Client: Which surface of the target does this binder cover?

Consultant: It covers a patch of strands and a neighbouring arginine-rich loop on CWE09_05510, a YcgL domain-containing protein from Gammaproteobacteria. Every structure and binding outcome here is computed, not measured.

Client: The target sequence is MLCSIYKSLNKADTYLYLPHQELFSELPQTLQQLFTPHTLVTTLKVTPERRFARFQGAELINHIEQDGYFLQLPPTQQDLLTEFKARSQPSKSE

The starting 63-residue minibinder is SEFEWFFAIFGNPFLFIYRRLMRRLGDEEAALREFKEEAKKYGYDDEEAESMFEIIKEYLAAQ

Predicted starting complex, target first:
Amino acid sequence: MLCSIYKSLNKADTYLYLPHQELFSELPQTLQQLFTPHTLVTTLKVTPERRFARFQGAELINHIEQDGYFLQLPPTQQDLLTEFKARSQPSKSE
Amino acid sequence: SEFEWFFAIFGNPFLFIYRRLMRRLGDEEAALREFKEEAKKYGYDDEEAESMFEIIKEYLAAQ
Repeated sequence: MLCSIYKSLNKADTYLYLPHQELFSELPQTLQQLFTPHTLVTTLKVTPERRFARFQGAELINHIEQDGYFLQLPPTQQDLLTEFKARSQPSKSE
Repeated sequence: SEFEWFFAIFGNPFLFIYRRLMRRLGDEEAALREFKEEAKKYGYDDEEAESMFEIIKEYLAAQ
């Protein structure tokens, strides 16, 4: 599934994954406002086996199939701390 | 920064992999070859890996 990825210039660290067959103008109005203005950062394939920063590709595809898009919001400080601890402690002593 | 979107989408492992390979091999062509092998483990094909490698290279050159 080929997606365009837009960065919101309204809200920091906020991204929209939109499949090429979907139209921005058909998105919910609040989502359109959140991404006005925006910039295109890349176009890439989303496949079930692909690993993204915070999600597996299968998870992204599930959201896109349900909603027509995937909204990636900024991680909370607790999300960041959880990820840091998980990455820094696979088999290491303190 | 412009690289912020790269981290948000692909995560941190690719910058770390790039730096490790360049440090170990000292040769961009060799580093790219191995970078493609590593990126494949994350589900990215050769063309995508080449694009990612170039983005990282440009980011580090601008530091």

In the first trial, how does Trp5Ile look for binding? The binder's Trp5, in helix 1, rests against target Tyr15, Val41 and Thr42.

Consultant: Poor; predicted binding deteriorates sharply, and no reliable bound arrangement emerges. Isoleucine probably cannot span the strand surface that the broad indole ring covers.

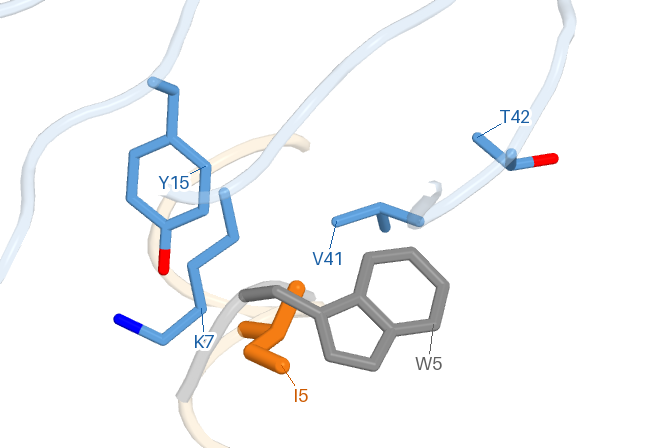
Trp5Ile near target Tyr15, Val41 and Thr42, with the old side chain gray, the new one orange and target residues blue. Each close-up shows one of several predicted models, with close polar atoms joined by dashes; the discussion ignores those that don't recur across predictions.

Client: True or false: Glu4Asn/Phe10Met/Gly43Gln weakens binding. Glu4 lies near the target's like-charged Asp13, Phe10 touches its Leu44, and the Gly43 backbone hydrogen-bonds to its Arg50.

Consultant: True, predicted binding weakens. Asn4 grazes Tyr15, Met10 still meets Leu44, and Gln43 keeps the hydrogen bond while leaning on target Glu49 and Arg50. However, binder Tyr42 loses its backbone bond and packing with target Arg51. That may be the cost, though no single substitution can be blamed.

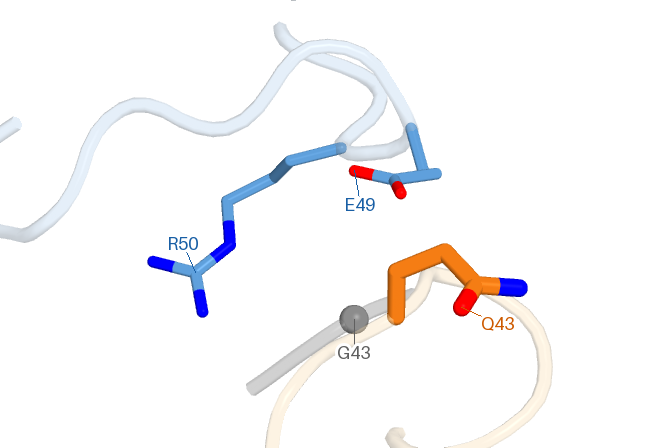
Gly43Gln beside target Glu49 and Arg50.

Client: Rank Ala8Tyr against the running best, still the starting design. Ala8 sits against target Tyr15, and its backbone bonds to target Gln72.

Consultant: The running best is predicted to bind more strongly. The variant cannot be placed with confidence, perhaps because a rigid ring does not fit where a methyl group does.

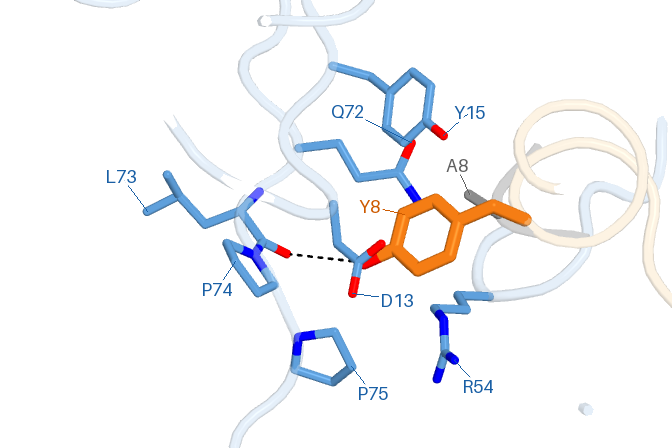
Ala8Tyr among target Asp13, Tyr15, Arg54 and Gln72.

Client: Briefly, what is the expected effect of Glu2Pro/Glu48Asp/Glu54Asn? Only Glu48 has a steady contact, a salt bridge with target Arg50.

Consultant: It is expected to enhance binding, and all three substitutions enter the running best. Asp48 keeps the bridge and also packs against Arg50, while Pro2 and Asn54 stay off the interface. The shorter acid may hold the arginine more snugly, but this trial alone cannot assign credit.

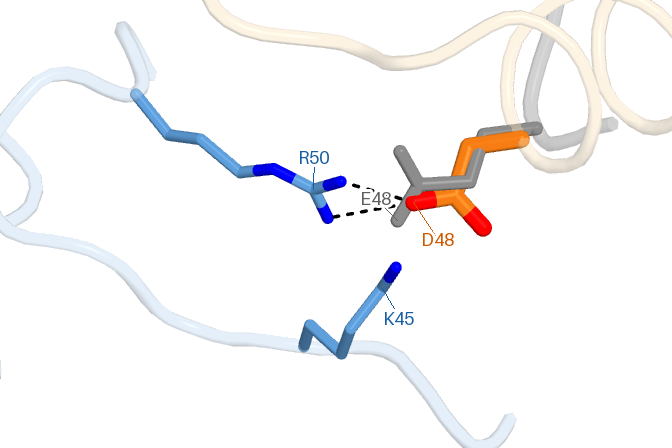
Glu48Asp with target Lys45 and Arg50.

Client: Can I order Ile9Phe/Tyr42Lys/Tyr44Val without losing binding? Ile9 nestles against target Ile5 and Phe52 and bonds backbone to backbone with Ala53. Tyr42 and Tyr44 lie against target Arg51 and Arg50 respectively, both bonding to the Arg51 backbone.

Consultant: No, predicted binding drops steeply, leaving no dependable pose. Crowding at position 9 and the loss of both rings beside the arginines are plausible causes that this trial cannot separate.

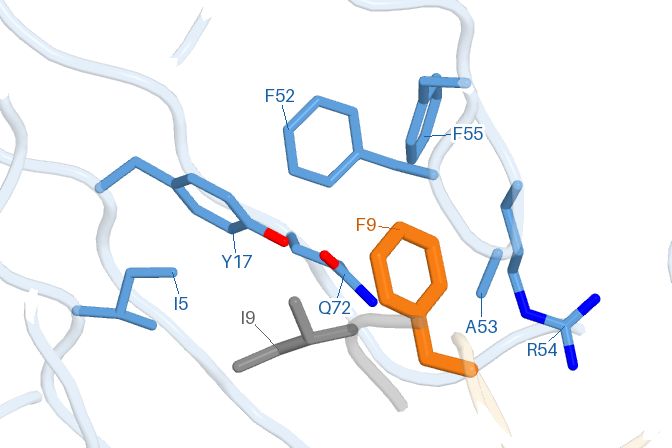
Ile9Phe, laid onto the earlier design's pose, near target Ile5, Tyr17, Phe52 and Ala53.

Client: Does Glu4Ala strengthen, weaken or preserve binding? It removes the acid near target Asp13.

Consultant: It strengthens binding greatly, by this prediction, and joins the running best. Ala4 only brushes Tyr15, while the backbone of binder Trp5 gains a hydrogen bond to that tyrosine. Relieving repulsion between two negative charges probably lets helix 1 settle onto the target.

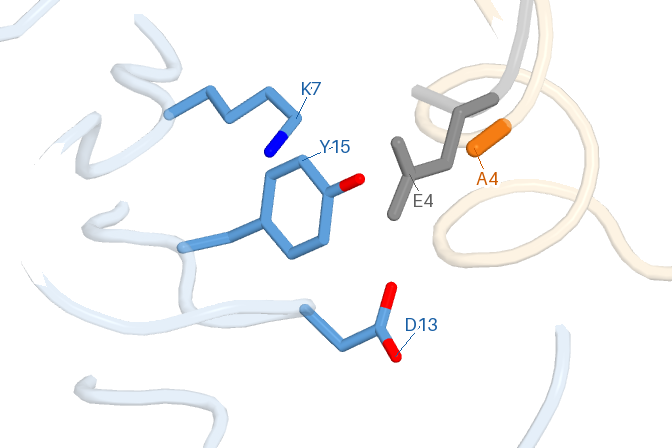
Glu4Ala near target Lys7, Asp13 and Tyr15.

Client: How does Pro13Asp look? This helix 2 proline has no lasting target contact.

Consultant: Unremarkable, with predicted binding about unchanged, so it is not kept. The new aspartate just reaches target Arg87, apparently too loosely for the opposite charges to matter.

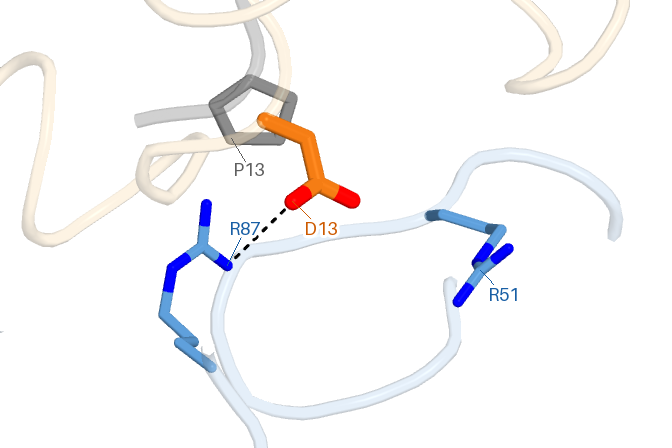
Pro13Asp with target Arg51 and Arg87.

Client: True or false: Ala4Met/Tyr42Trp/Asp48Tyr weakens binding. The old residues meet target Tyr15, Arg51 and Arg50, respectively.

Consultant: True, it becomes much weaker in the prediction. Met4 still skims Tyr15, and Trp42 lies against Arg51 without the backbone bond. Tyr48 trades the salt bridge for a hydrogen bond to target Thr42 and contact with Leu44. Those additions probably fail to repay a looser grip on the arginine loop.

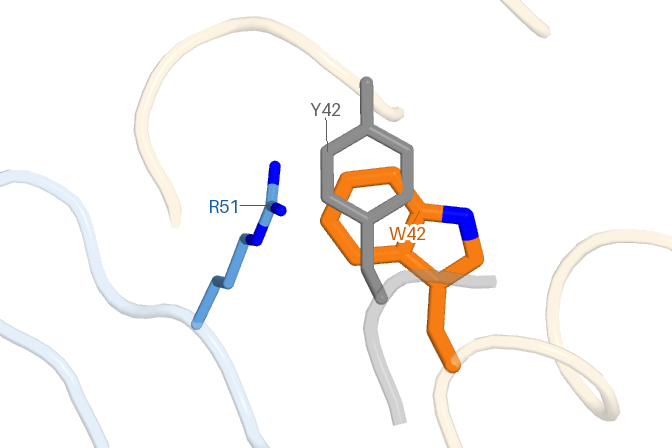
Tyr42Trp beside target Arg51.

Client: Which binds more strongly, Asp48Glu or the running best, where Asp48 pairs with target Arg50?

Consultant: The running best, as modelled. Glutamate still forms the salt bridge, so its extra length and flexibility may be the drawback. This reversal isolates position 48 and suggests that aspartate contributes to the earlier triple's gain.

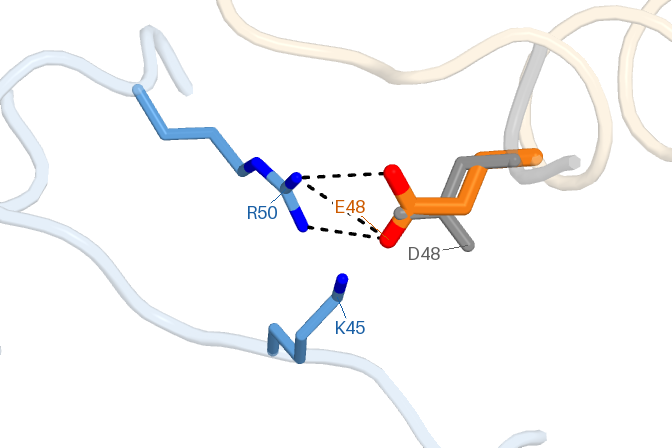
Asp48Glu with target Lys45 and Arg50.

Client: For my report, what is the expected effect of Gly43Leu/Tyr44Arg/Asp48Tyr? All three old residues engage target Arg50.

Consultant: It is expected to diminish binding severely. The binder shifts, and Trp5 loses its hydrogen bond to Tyr15. Leu43 touches Arg50, Arg44 hardly reaches target Thr47 and Glu49, and Tyr48 again turns to Thr42 and Leu44. Removing an acid and adding a positive charge likely suits this basic loop badly.

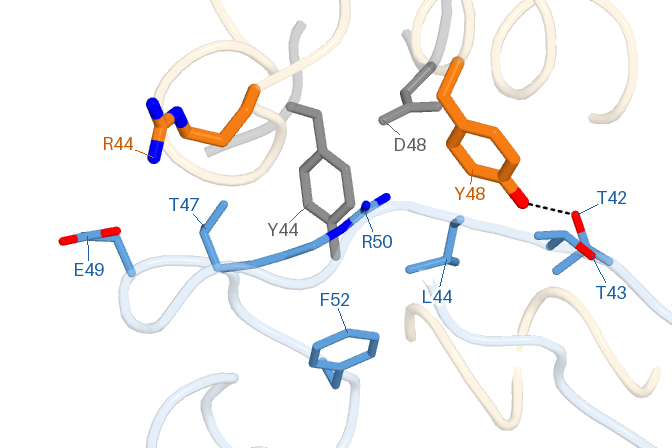
Asp48Tyr and Tyr44Arg near target Thr42, Leu44, Thr47, Glu49 and Arg50.

Client: Can I order Asn12Pro without worrying about binding? Asn12 has no steady partner on the target.

Consultant: No, binding is predicted to fall a long way. Pro12 has no partner either, but the Trp5 bond to Tyr15 disappears. Proline restricts the backbone and lacks an amide hydrogen, so it may distort helix 2 and displace the neighbouring helix 1.

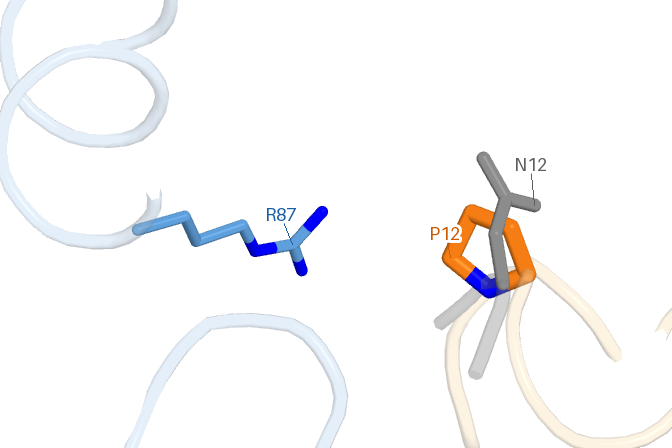
Asn12Pro with target Arg87.

Client: What is your best estimate for Phe3Tyr? Phe3 belongs to helix 1 but makes no consistent target contact.

Consultant: It preserves binding, by this computed estimate, and the running best stands. Tyr3 also stays clear of the target, so its hydroxyl presumably has nothing to add.

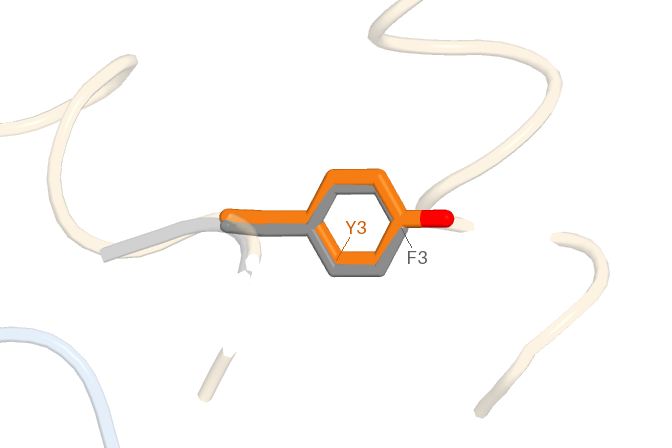
Phe3Tyr, with no target residue close enough to draw.

Client: How does Phe3Tyr/Glu37Arg/Lys40Arg look? Like Phe3, the two helix 3 residues lie outside the interface.

Consultant: Unremarkable; predicted binding barely moves, and none is carried forward. The new residues make no steady target contact, which probably explains why even a charge reversal is tolerated.

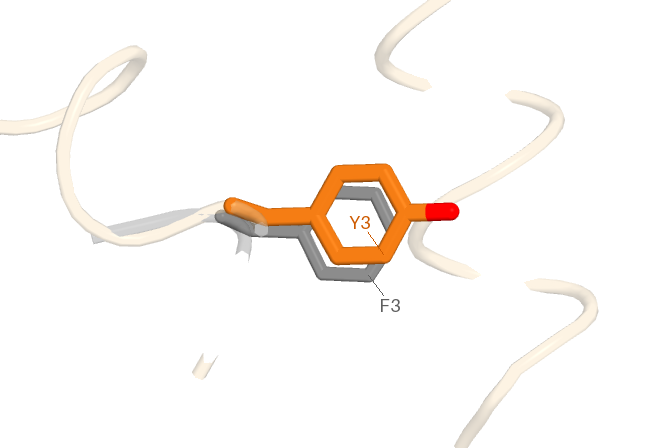
Phe3Tyr in the triple variant, with no target residue within drawing range.

Client: True or false: Ile9Phe/Asn12Gln/Asp45Tyr weakens binding. Ile9 meets target Ile5, Phe52 and Ala53, Asn12 has no firm contact, and Asp45 forms a salt bridge with target Arg50 in the running best.

Consultant: True, predicted binding is far weaker, with no trustworthy pose. Ile9Phe is again a suspect, but it is not isolated, and losing the Asp45 charge or altering position 12 could also matter.

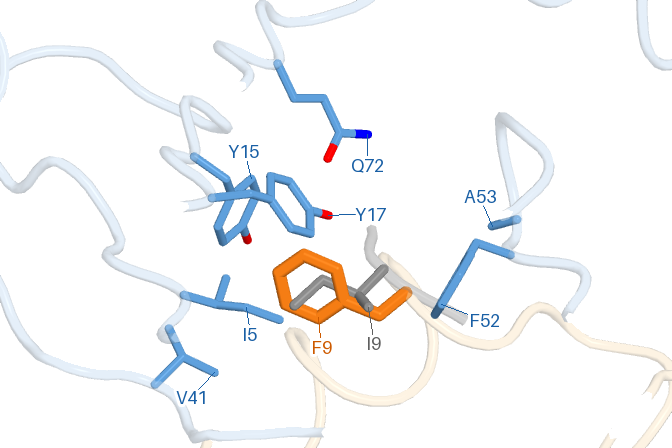
Ile9Phe among target Ile5, Tyr15, Tyr17 and Phe52.

Client: Rank Gly11Ser against the running best. Gly11, in the loop after helix 1, lightly touches target Ala53.

Consultant: The running best is predicted to be far stronger, and the variant finds no convincing placement. So faint a contact hardly explains that. The turn may need backbone angles that favor glycine, or lack room for a side chain.

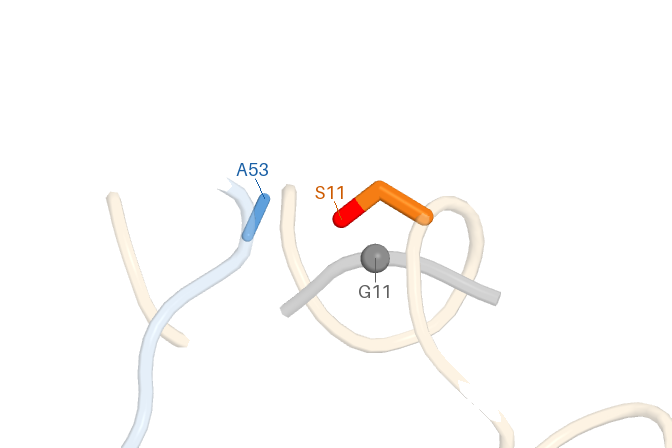
Gly11Ser, laid onto the earlier design's pose, beside target Ala53.

Client: In short, what should I expect from Ala8Arg, at the alanine that meets target Tyr15 and Gln72?

Consultant: It is expected to diminish binding. Arg8 keeps both partners, forms a salt bridge with target Asp13 and bonds to the backbone of target Leu73. Yet it approaches the target's positive Arg54, and the Trp5 bond to Tyr15 is lost. Since tyrosine also fares worse here, bulk is the likely shared problem, whatever contacts it adds.

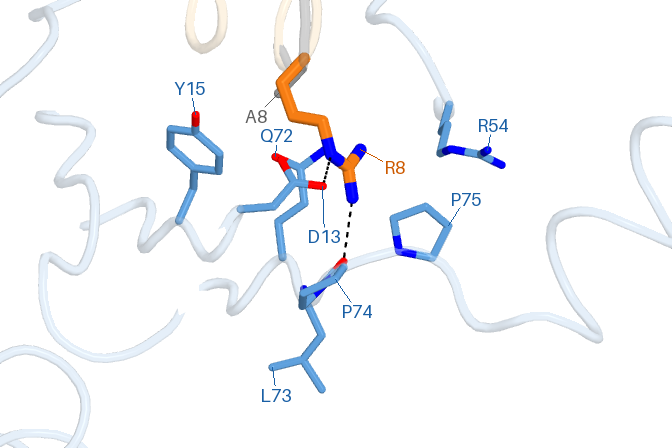
Ala8Arg among target Asp13, Tyr15, Arg54, Gln72 and Leu73.

Client: Can I order Ile9Trp without risking binding? It replaces the side chain lying against target Ile5 and Phe52.

Consultant: No, expected binding drops heavily, and the binder's position becomes uncertain. This substitution stands alone and agrees with both phenylalanine-containing variants: the site probably fits a branched aliphatic group but not a large ring.

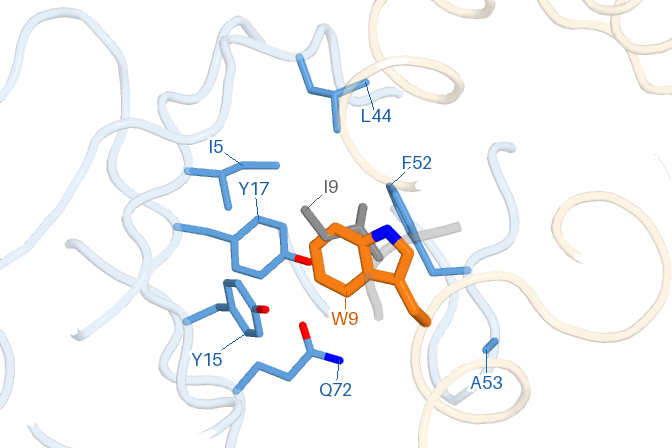
Ile9Trp among target Ile5, Tyr17, Leu44 and Phe52.

Client: Does Asn12Asp/Tyr42Trp/Tyr44His strengthen, weaken or preserve binding? Asn12 lacks a steady contact, while the tyrosines hold target Arg51 and Arg50.

Consultant: It preserves binding, by this prediction, without replacing the running best. Asp12 grazes target Arg87. Trp42 and His44 retain the tyrosines' packing and bonds to the Arg51 backbone, and His44 adds a hydrogen bond to Arg50 as Gly43 loses its own. Binder Phe10 moves from Leu44 to Phe52, and Asp48 gains packing against Arg50. Other rings can apparently serve here, so Tyr42Trp alone seems unlikely to explain the loss with Ala4Met/Tyr42Trp/Asp48Tyr.

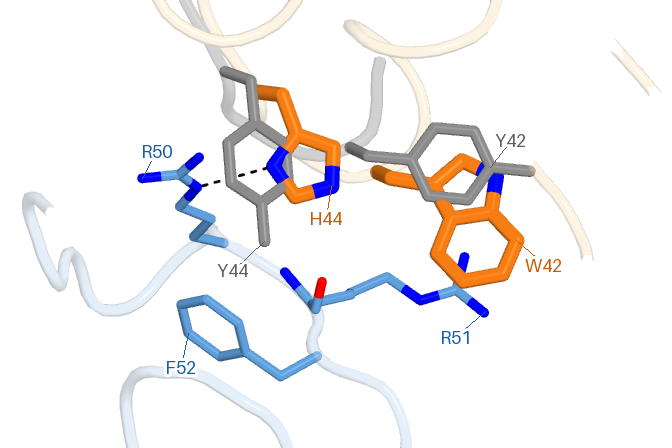
Tyr42Trp and Tyr44His with target Arg50, Arg51 and Phe52.

Client: How does Tyr42His look? Tyr42 both lies against target Arg51 and pairs with its backbone.

Consultant: Poor; predicted binding deteriorates. His42 keeps the backbone bond but loses the packing, suggesting that its smaller ring covers too little of the arginine.

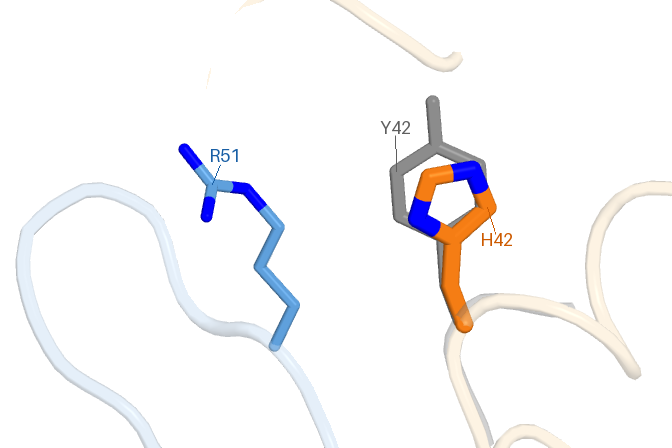
Tyr42His beside target Arg51.

Client: Which design comes out best overall?

Consultant: The one carrying Glu2Pro/Glu4Ala/Glu48Asp/Glu54Asn, which has a confidently modelled interface and is predicted to bind far better than the start. Its sequence is SPFAWFFAIFGNPFLFIYRRLMRRLGDEEAALREFKEEAKKYGYDDEDAESMFNIIKEYLAAQ

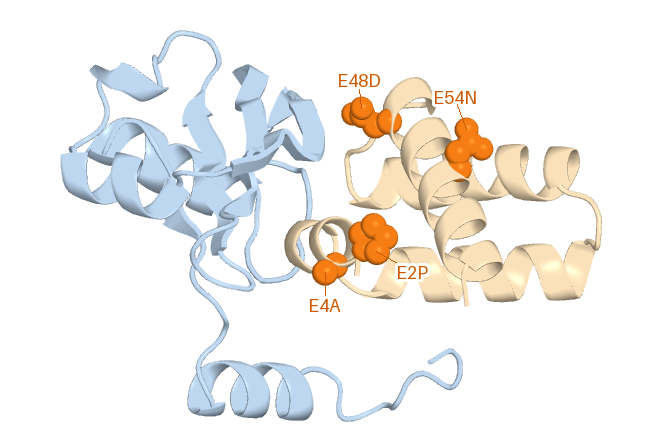
The final complex, with the target pale blue, the binder pale orange and side chains that differ from the start as orange spheres.

Client: What does this target want from a binder?

Consultant: Over the strands, the predictions favor a closely fitted hydrophobic face on helix 1: broad Trp5, small Ala8 and branched Ile9, with Phe10 alongside, though it is never changed alone. Position 4 does best small and uncharged, near target Asp13.

At the target's Arg50 and Arg51, they favor a large aromatic ring at binder position 42, a hydrogen-bonding ring at 44 and aspartate over glutamate at 48. Gly43 and Asp45 also hold Arg50, although they, like Tyr44, are changed only in combinations.

They disfavor bulk at 8 and 9, and combinations that strip away the acids facing Arg50. They also favor keeping Gly11 and avoiding proline at 12, positions that scarcely meet the target but probably shape the surface that does.